User: The target is an HNH endonuclease from Bacteroidota, possibly just one domain of it, and the binder is a nanobody.

Target: MNTKVYYGEKLFDPRWIAKRKHILNRDQFKCVHCKRSEVKLHVHHRQYHIIKRLNVHADPWDYADNLLITLCESCHSKGHRLYEVPIKYI

Starting nanobody: QVQLVESGGGLVQPGGSLRLSCAASGSILNILRMGWYRQAPGEQRESVASMRDDGTIKYADSVKGRFTISRDNAKNTVALQMNSLKPEDTAVYYCHAFVIFPRYGGVYWGQGTQVTVSS

Predicted structure:
Amino acid sequence: MNTKVYYGEKLFDPRWIAKRKHILNRDQFKCVHCKRSEVKLHVHHRQYHIIKRLNVHADPWDYADNLLITLCESCHSKGHRLYEVPIKYI
Amino acid sequence: QVQLVESGGGLVQPGGSLRLSCAASGSILNILRMGWYRQAPGEQRESVASMRDDGTIKYADSVKGRFTISRDNAKNTVALQMNSLKPEDTAVYYCHAFVIFPRYGGVYWGQGTQVTVSS
């Protein structure tokens, strides 16, 4: 099963940029799993939300902080290979 | 991509001063953090000073009170004023930036500029 969520142009939205800055700062620019710093970092959604009424994915910035974590490239890639990101209907 | 270009290194006597400058260019959405690392021969590269886009500053203990970092966000530049220089400050100084792109944040380094403090 594919864990793809396509945000398209939303990746350039100032709200998503601000959210990622916030999470990176919370995580002190370190991978939360392996603690590596000064490397390429991703802000990873721990689950995806589908809005029942609209049958669409929630915007990437409309998540509680605890549903986002900072991961290095290696840990990010491992997570996608080993686990499907859960989907929650809201 | 992002390029970082340092300037301002050189030879100086102990107790002297130097000012390093670094400019970032390229396709840049946002530079979250800029700063300086240094590496002396035979040693590991170490953080010297950094500044986030919100103004938060960190210094290595060995340079506190002697070095001052400043940043011009409009020009994407960072500078390091180095006062009361000591022979142990001799190193190659590298400009460093954390840049946010749509899908990830990336780390960029300059080519380095030599600072030599002769005794």

What does the site look like?

Model: Helices supply the target's Leu11, Phe12, Ile17, Arg20, Lys21, Leu24 and Asn25, loops supply Phe29 and Ser37 through Lys40, and a strand supplies Leu41 and His42. Numbering is sequential along each chain, rather than by an antibody scheme. All structures and outcomes here are computed, not measured in an assay.

User: What is the net effect on binding of mutating the nanobody's arginine 103 to leucine?

Model: A large predicted loss. In CDR3, Arg103 rests on the target's Leu11 and makes a backbone hydrogen bond to His42. With leucine, no reliable pose emerges, so this position may need polarity despite its greasy neighbour.

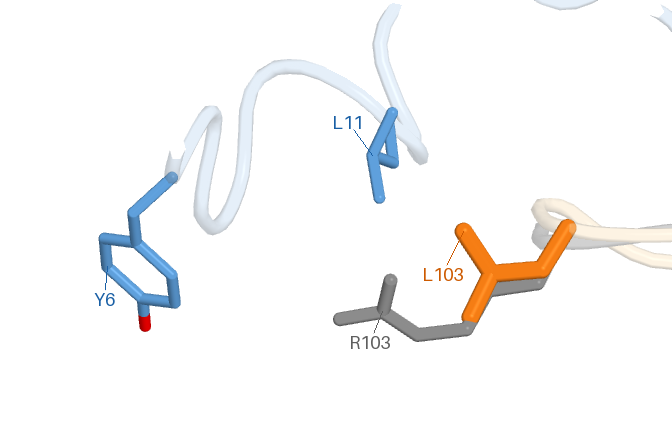
Arginine 103 to leucine near the target's Tyr6 and Leu11, with old side chains gray, new ones orange and target residues blue. These views use one predicted model apiece and draw its polar contacts as dashes; the description keeps to bonds found in a majority of the models.

User: Are aspartate 53 to glutamate and valine 107 to arginine bad news?

Model: Yes, predicted binding suffers. Asp53 in CDR2 forms a salt bridge with the target's Lys21, while Val107 in CDR3 lies against Glu38 and Val39. The variant's placement is uncertain, and either mutation could be responsible.

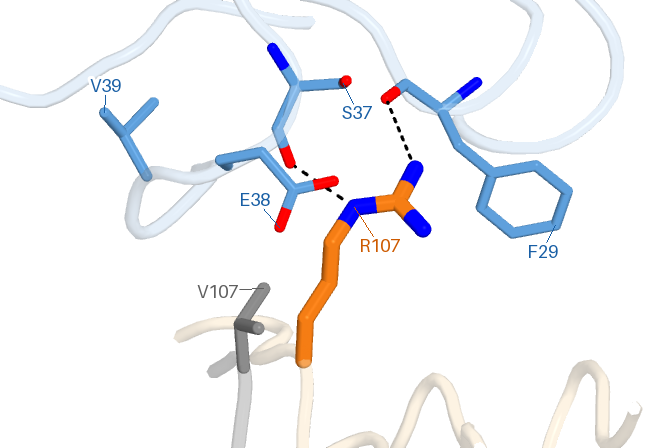
Valine 107 to arginine near the target's Phe29, Ser37, Glu38 and Val39.

User: Is aspartate 53 to glutamine likely to gain or lose affinity?

Model: It is predicted to lose a great deal, with no dependable pose. Glutamine can hydrogen-bond but is neutral, which suggests that the target's Lys21 needs a charged partner.

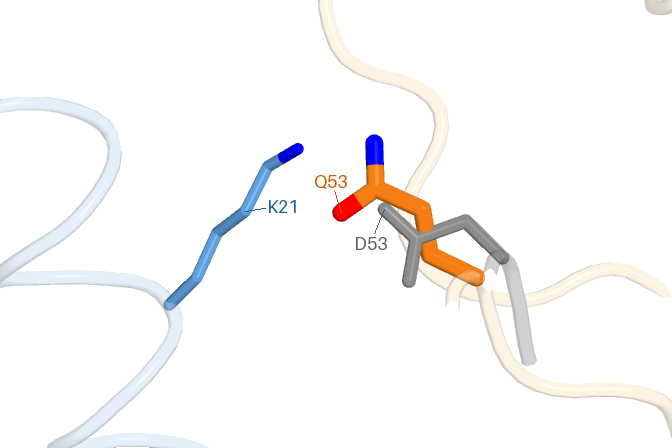
Aspartate 53 to glutamine, overlaid on the earlier pose, beside the target's Lys21.

User: Is tyrosine 104 to lysine harmful or helpful?

Model: Very harmful, by prediction. Tyr104 in CDR3 lies against the target's Lys40 and His42, and the variant finds no convincing fit. Losing the ring and adding positive charge near Lys40 may both hurt.

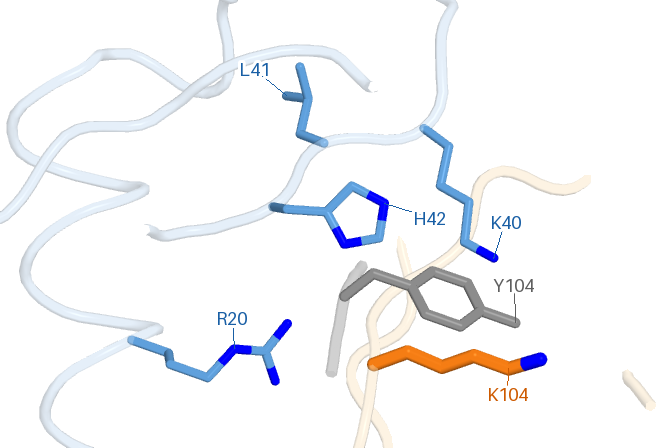
Tyrosine 104 to lysine near the target's Arg20, Lys40, Leu41 and His42.

User: What is the net effect of aspartate 53 to glutamate, isoleucine 100 to leucine and glycine 106 to glutamate?

Model: A predicted gain, making this the current lead. Glu53 keeps the bridge to the target's Lys21. In CDR3, Leu100 leans on Arg20 where isoleucine met Lys21 and Leu24, and Glu106 grazes Lys40 where glycine had no steady partner. The nanobody's Arg52 gains the target's Phe29, while Pro102 leaves Leu11. Added negative charge plausibly suits this basic surface, but no mutation can be credited alone.

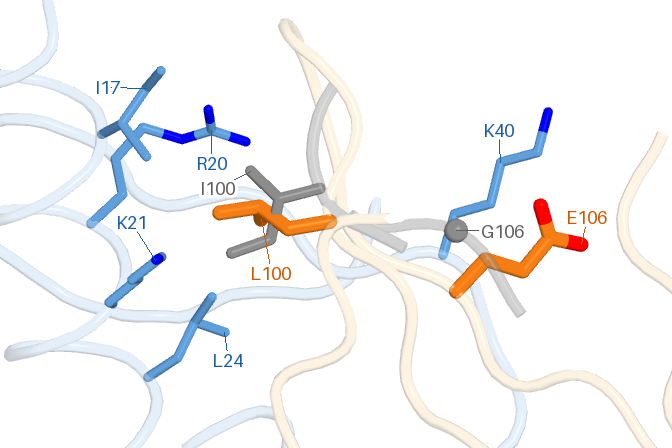
Isoleucine 100 to leucine and glycine 106 to glutamate near the target's Ile17, Arg20, Lys21, Leu24 and Lys40.

User: Is tyrosine 104 to phenylalanine bad news?

Model: Yes, predicted binding suffers badly, and the pose becomes unreliable. The ring that meets the target's Lys40 and His42 is retained, so the hydroxyl seems to matter, though the contacts don't show why.

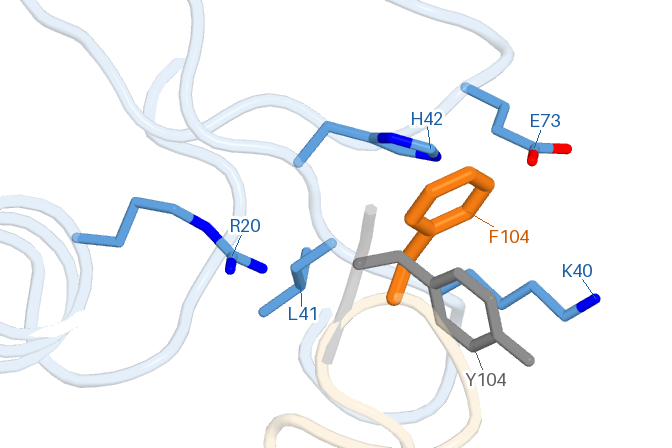
Tyrosine 104 to phenylalanine, overlaid on the earlier pose, near the target's Arg20, Lys40, Leu41, His42 and Glu73.

User: Would glutamate 53 to tyrosine gain or lose affinity?

Model: A steep loss is expected, with no trustworthy pose. Like glutamine, tyrosine cannot form the salt bridge to the target's Lys21, which strengthens the case for an acid here.

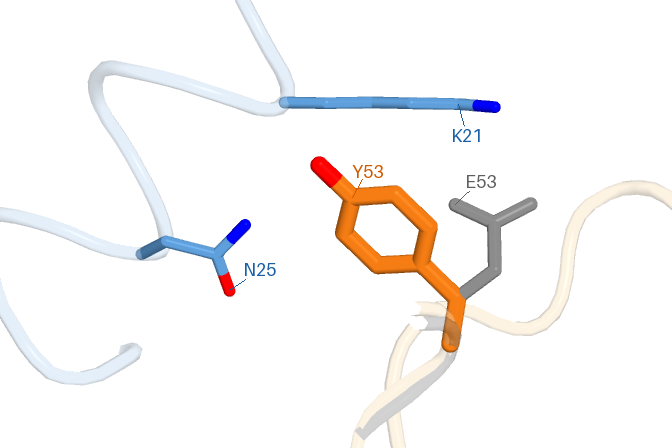
Glutamate 53 to tyrosine, overlaid on the earlier pose, near the target's Lys21 and Asn25.

User: Are arginine 52 to serine and valine 107 to arginine harmful or helpful?

Model: Strongly harmful, in the model. Arg52 in CDR2 hydrogen-bonds to the target's Gln28 and touches Phe29, while Val107 skims Ser37 and Glu38. The variant has no clear placement. Arg107 appears in both this and an earlier loss, making it suspect, though it is never tested alone.

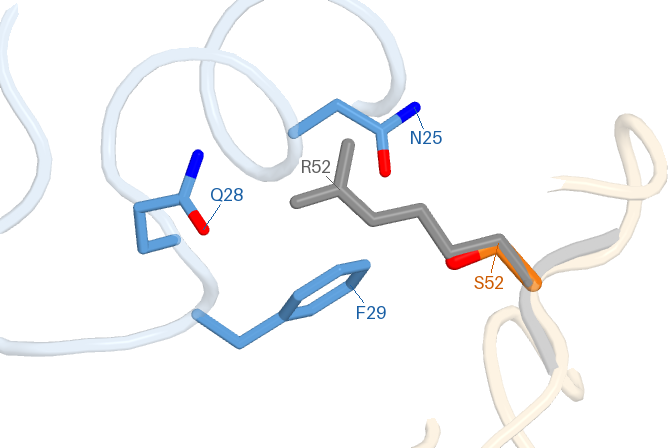
Arginine 52 to serine, overlaid on the earlier pose, near the target's Asn25, Gln28 and Phe29.

User: What is the net effect of arginine 103 to glutamate?

Model: A computed gain, and this becomes the current lead. Glu103 keeps both the contact with the target's Leu11 and the backbone bond to His42. The benefit may therefore be electrostatic, since an acid suits the neighbourhood of the target's Arg20 and, unlike leucine, remains polar.

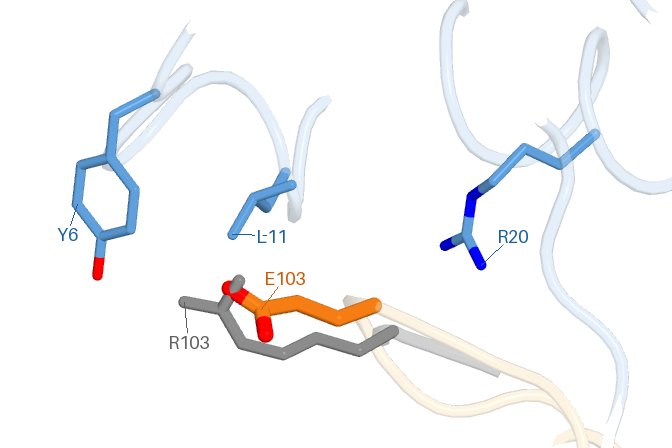
Arginine 103 to glutamate near the target's Tyr6, Leu11 and Arg20.

User: Are glutamate 103 to methionine and valine 107 to histidine bad news?

Model: Yes, modelled binding falls. Met103 keeps glutamate's contacts, and His107 trades the target's Glu38 for contact with Ser37 and hydrogen bonds to the backbone of Phe29 and Ser37. However, the nanobody's Asn30 loses its hydrogen bond to Lys21, and Arg52 leaves Phe29. Removing the acid may contribute, but the effects can't be separated.

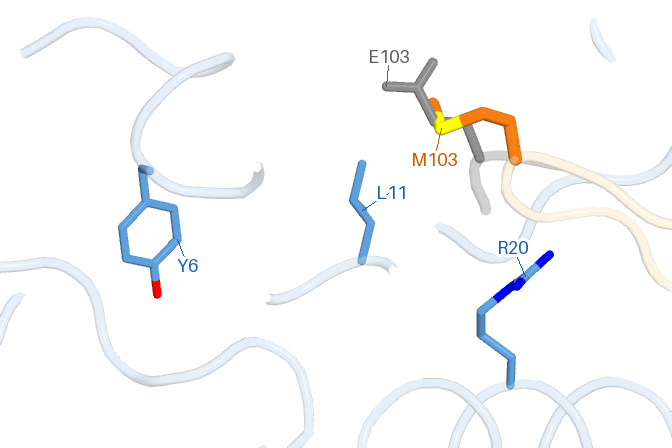
Glutamate 103 to methionine near the target's Tyr6, Leu11 and Arg20.

User: Does affinity rise or fall with arginine 52 to serine, phenylalanine 101 to arginine and glutamate 103 to threonine?

Model: Neither: predicted affinity roughly holds, and the current lead stays. Ser52 only brushes the target's Asn25 and Phe29, which arginine pressed against, and Asn30 loses its bond to Lys21. Arg101 keeps its backbone bond to Arg20, and Thr103 still meets Leu11 and His42. Backbone bonding may explain this tolerance, and Arg52 looks dispensable in this combination.

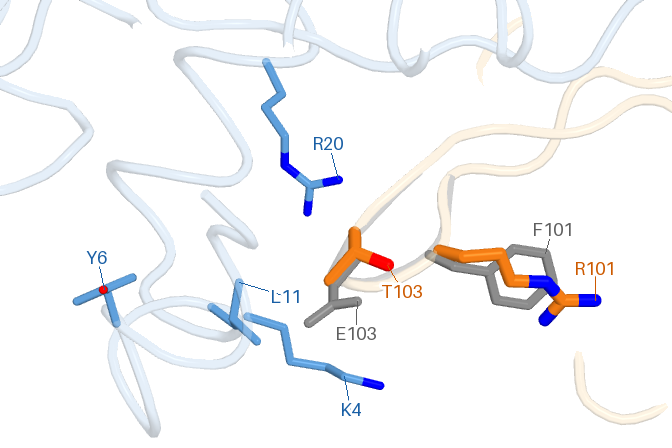
Glutamate 103 to threonine and phenylalanine 101 to arginine near the target's Lys4, Tyr6, Leu11 and Arg20.

User: Are arginine 33 to lysine and leucine 100 to threonine harmful or helpful?

Model: Harmful, by prediction. Lys33 in CDR1 preserves the contact with the target's Phe29 and the salt bridge to Glu38. Thr100 merely skims Arg20 and Leu24, where leucine sat against Arg20. The nanobody's Arg52 and Glu103 gain contacts while Asn30 loses its bond to Lys21. Thinner packing at 100 is a plausible cause.

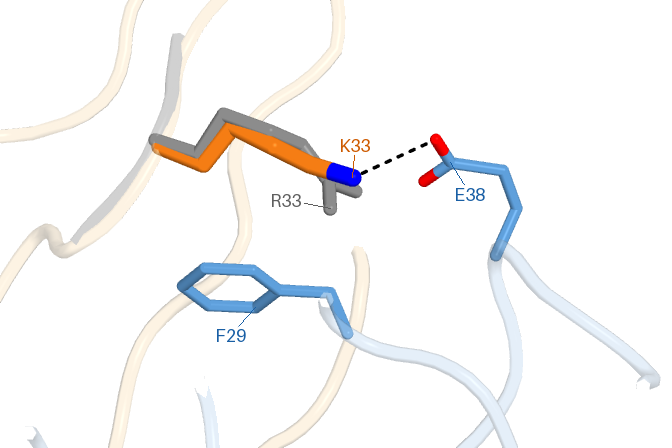
Arginine 33 to lysine beside the target's Phe29 and Glu38.

User: What is the net effect of arginine 52 to glutamine, proline 102 to tryptophan and valine 107 to asparagine?

Model: A large computed loss, without a credible pose. In the current lead, these residues touch the target's Asn25 and Phe29, Phe12, and Glu38, respectively. Pro102 also bonds through its backbone to Arg20, so bulky tryptophan might disrupt the loop, though the other mutations could share the blame.

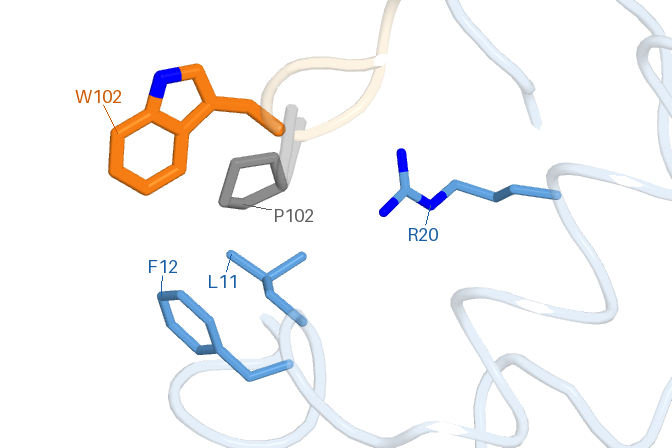
Proline 102 to tryptophan, overlaid on the earlier pose, near the target's Leu11, Phe12 and Arg20.

User: Are asparagine 30 to serine and phenylalanine 101 to leucine bad news?

Model: No, predicted binding rises, giving a new current lead. Ser30 in CDR1 gives up the hydrogen bond to the target's Lys21 and just grazes it, while Leu101 keeps the backbone bond to Arg20. Arg52 leaves the target's Phe29, but the nanobody's Leu29 now meets Phe12 and Ile17, and its Leu32 meets Leu24. Together, the smaller side chains may let CDR1 settle onto this hydrophobic surface.

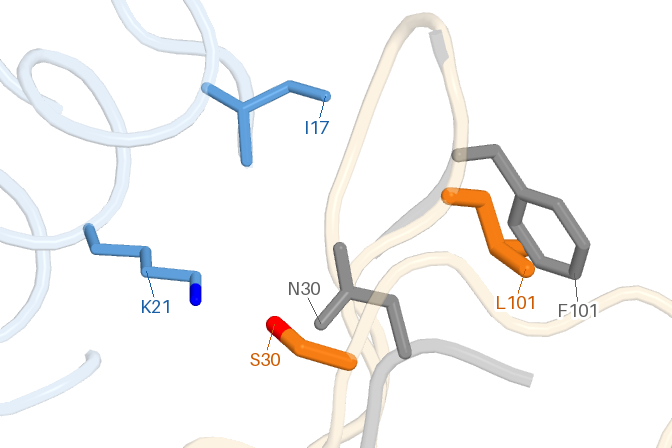
Asparagine 30 to serine and phenylalanine 101 to leucine near the target's Ile17 and Lys21.

User: Is affinity likely to rise or fall with leucine 100 to glycine, leucine 101 to threonine and glycine 105 to alanine?

Model: It is expected to fall sharply, and no pose is convincing. Glycine removes the side chain lying against the target's Arg20 and Lys21. Threonine could disturb the backbone bond from 101 to Arg20, and alanine could crowd the backbone pairing of 105 with Leu41. Their shares are unknown.

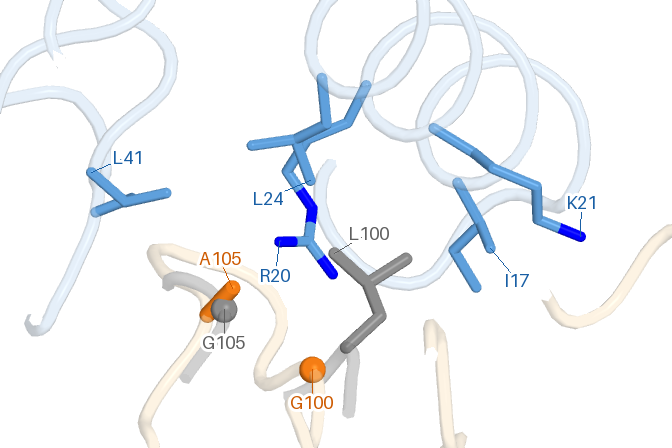
Glycine 105 to alanine and leucine 100 to glycine near the target's Ile17, Arg20, Lys21, Leu24 and Leu41.

User: Are phenylalanine 98 to tyrosine, proline 102 to asparagine and tyrosine 104 to histidine harmful or helpful?

Model: Very harmful, as modelled. Tyr98 in CDR3 keeps the target's Phe29 but loses Leu24 and Leu41. Asn102 loses Phe12, and His104 loses the backbone bond to Arg20 that Tyr104 makes in the current lead. The nanobody's Leu29 leaves Phe12, and Glu103 exchanges Leu11 for a salt bridge with Lys4. That bridge apparently cannot offset so much lost hydrophobic contact.

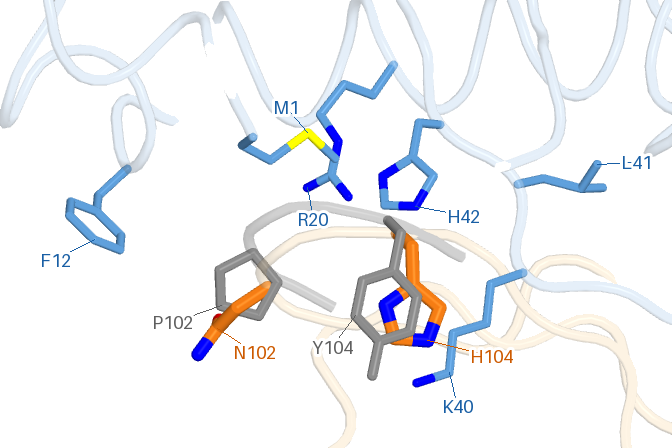
Tyrosine 104 to histidine and proline 102 to asparagine near the target's Met1, Phe12, Arg20, Lys40, Leu41 and His42.

User: What is the net effect of leucine 32 to asparagine?

Model: A large predicted loss. Leu32 in CDR1 nestles among the target's Lys21, Leu24 and Phe29, whereas asparagine retains only Phe29. Other contacts shift, including a regained bridge from the nanobody's Arg33 to Glu38, but a polar amide seems a poor match for this greasy patch.

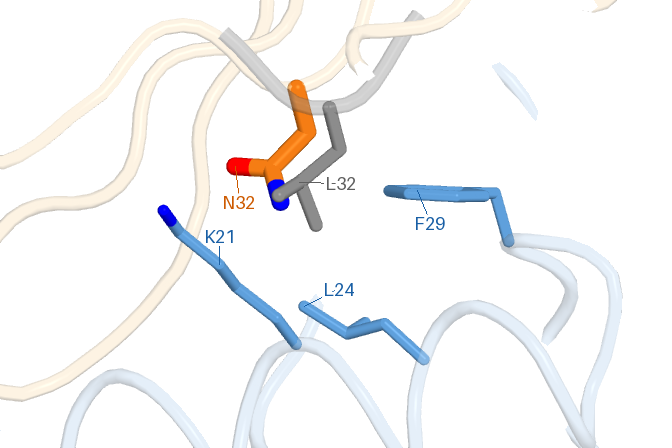
Leucine 32 to asparagine among the target's Lys21, Leu24 and Phe29.

User: Is serine 30 to lysine bad news?

Model: Yes, computed binding suffers. Where serine grazes the target's Lys21, lysine reaches Ile17. The nanobody's Leu29 loses Phe12 and Ile17, and Leu32 loses Leu24, although Arg33 and Tyr37 gain bonds to the target's Glu38. A long, positive side chain near Lys21 may unseat CDR1.

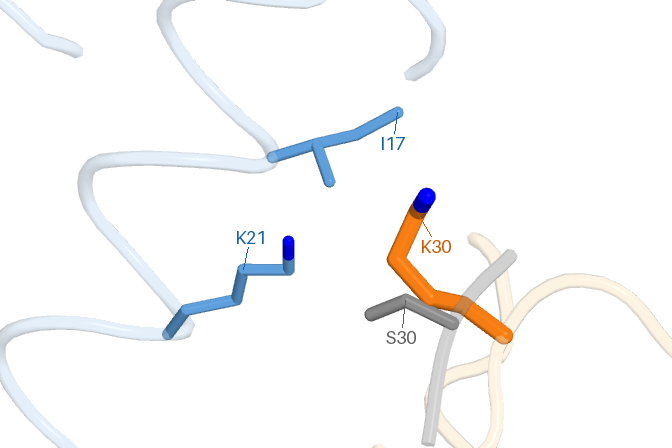
Serine 30 to lysine near the target's Ile17 and Lys21.

User: Would glycine 55 to arginine, glutamate 103 to proline and tyrosine 104 to asparagine gain or lose affinity?

Model: They are predicted to lose heavily, leaving the pose uncertain. Gly55 in CDR2 has no steady target contact. Proline could distort the backbone that bonds to the target's His42, and asparagine removes the ring against Lys40 and His42, so the CDR3 mutations are the likelier causes.

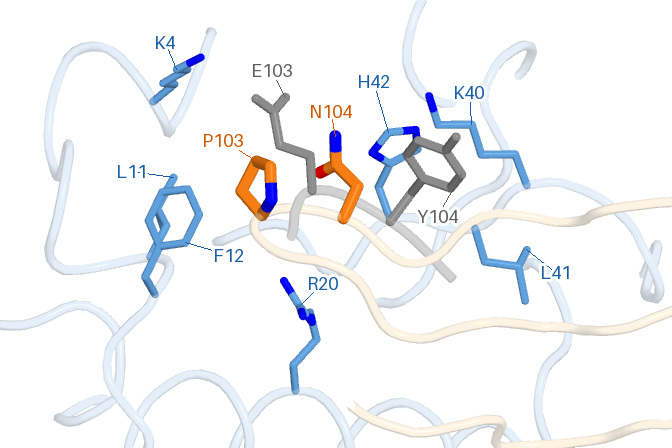
Tyrosine 104 to asparagine and glutamate 103 to proline near the target's Lys4, Leu11, Phe12, Arg20, Lys40, Leu41 and His42.

User: Which design is best overall?

Model: The lead from the round that introduces Ser30 and Leu101, which also carries Glu53, Leu100, Glu103 and Glu106. It is predicted to bind far better than the start, with a confidently modelled interface.

Final nanobody: QVQLVESGGGLVQPGGSLRLSCAASGSILSILRMGWYRQAPGEQRESVASMREDGTIKYADSVKGRFTISRDNAKNTVALQMNSLKPEDTAVYYCHAFVLLPEYGEVYWGQGTQVTVSS

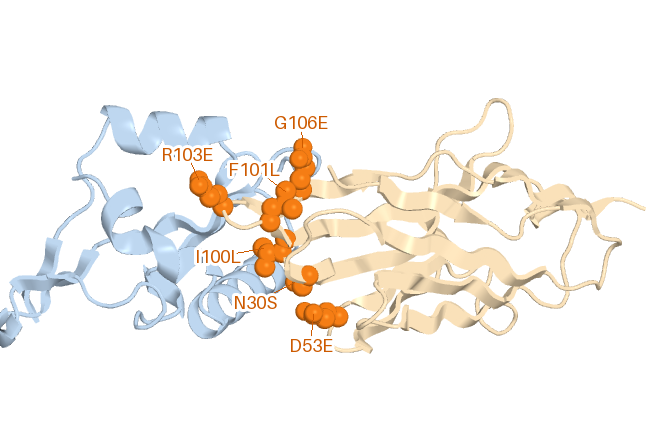
The final complex, with the target pale blue, the nanobody pale orange and side chains that differ from the start as orange spheres.

User: What does this target want from a binder?

Model: The predictions favor an acid at nanobody position 53 to pair with the target's Lys21, glutamate at 103, and tyrosine at 104 against Lys40 and His42. They also favor hydrophobic cover: the nanobody's Leu32 and Phe98 over the target's Leu24 and Phe29, Leu29 and Pro102 on Phe12, and Leu100 along Arg20 and Lys21. A small residue at 30 seems to accommodate that packing. CDR3 positions 101 to 105 supply backbone bonds to the target's Arg20, Leu41 and His42, so their shape looks worth preserving.

The predictions disfavor neutral residues at 53, leucine at 103, replacing Tyr104, asparagine at 32 and lysine at 30. On weaker evidence from combined mutations, they also argue against shrinking Leu100 or replacing Phe98, Pro102, Gly105 or Val107.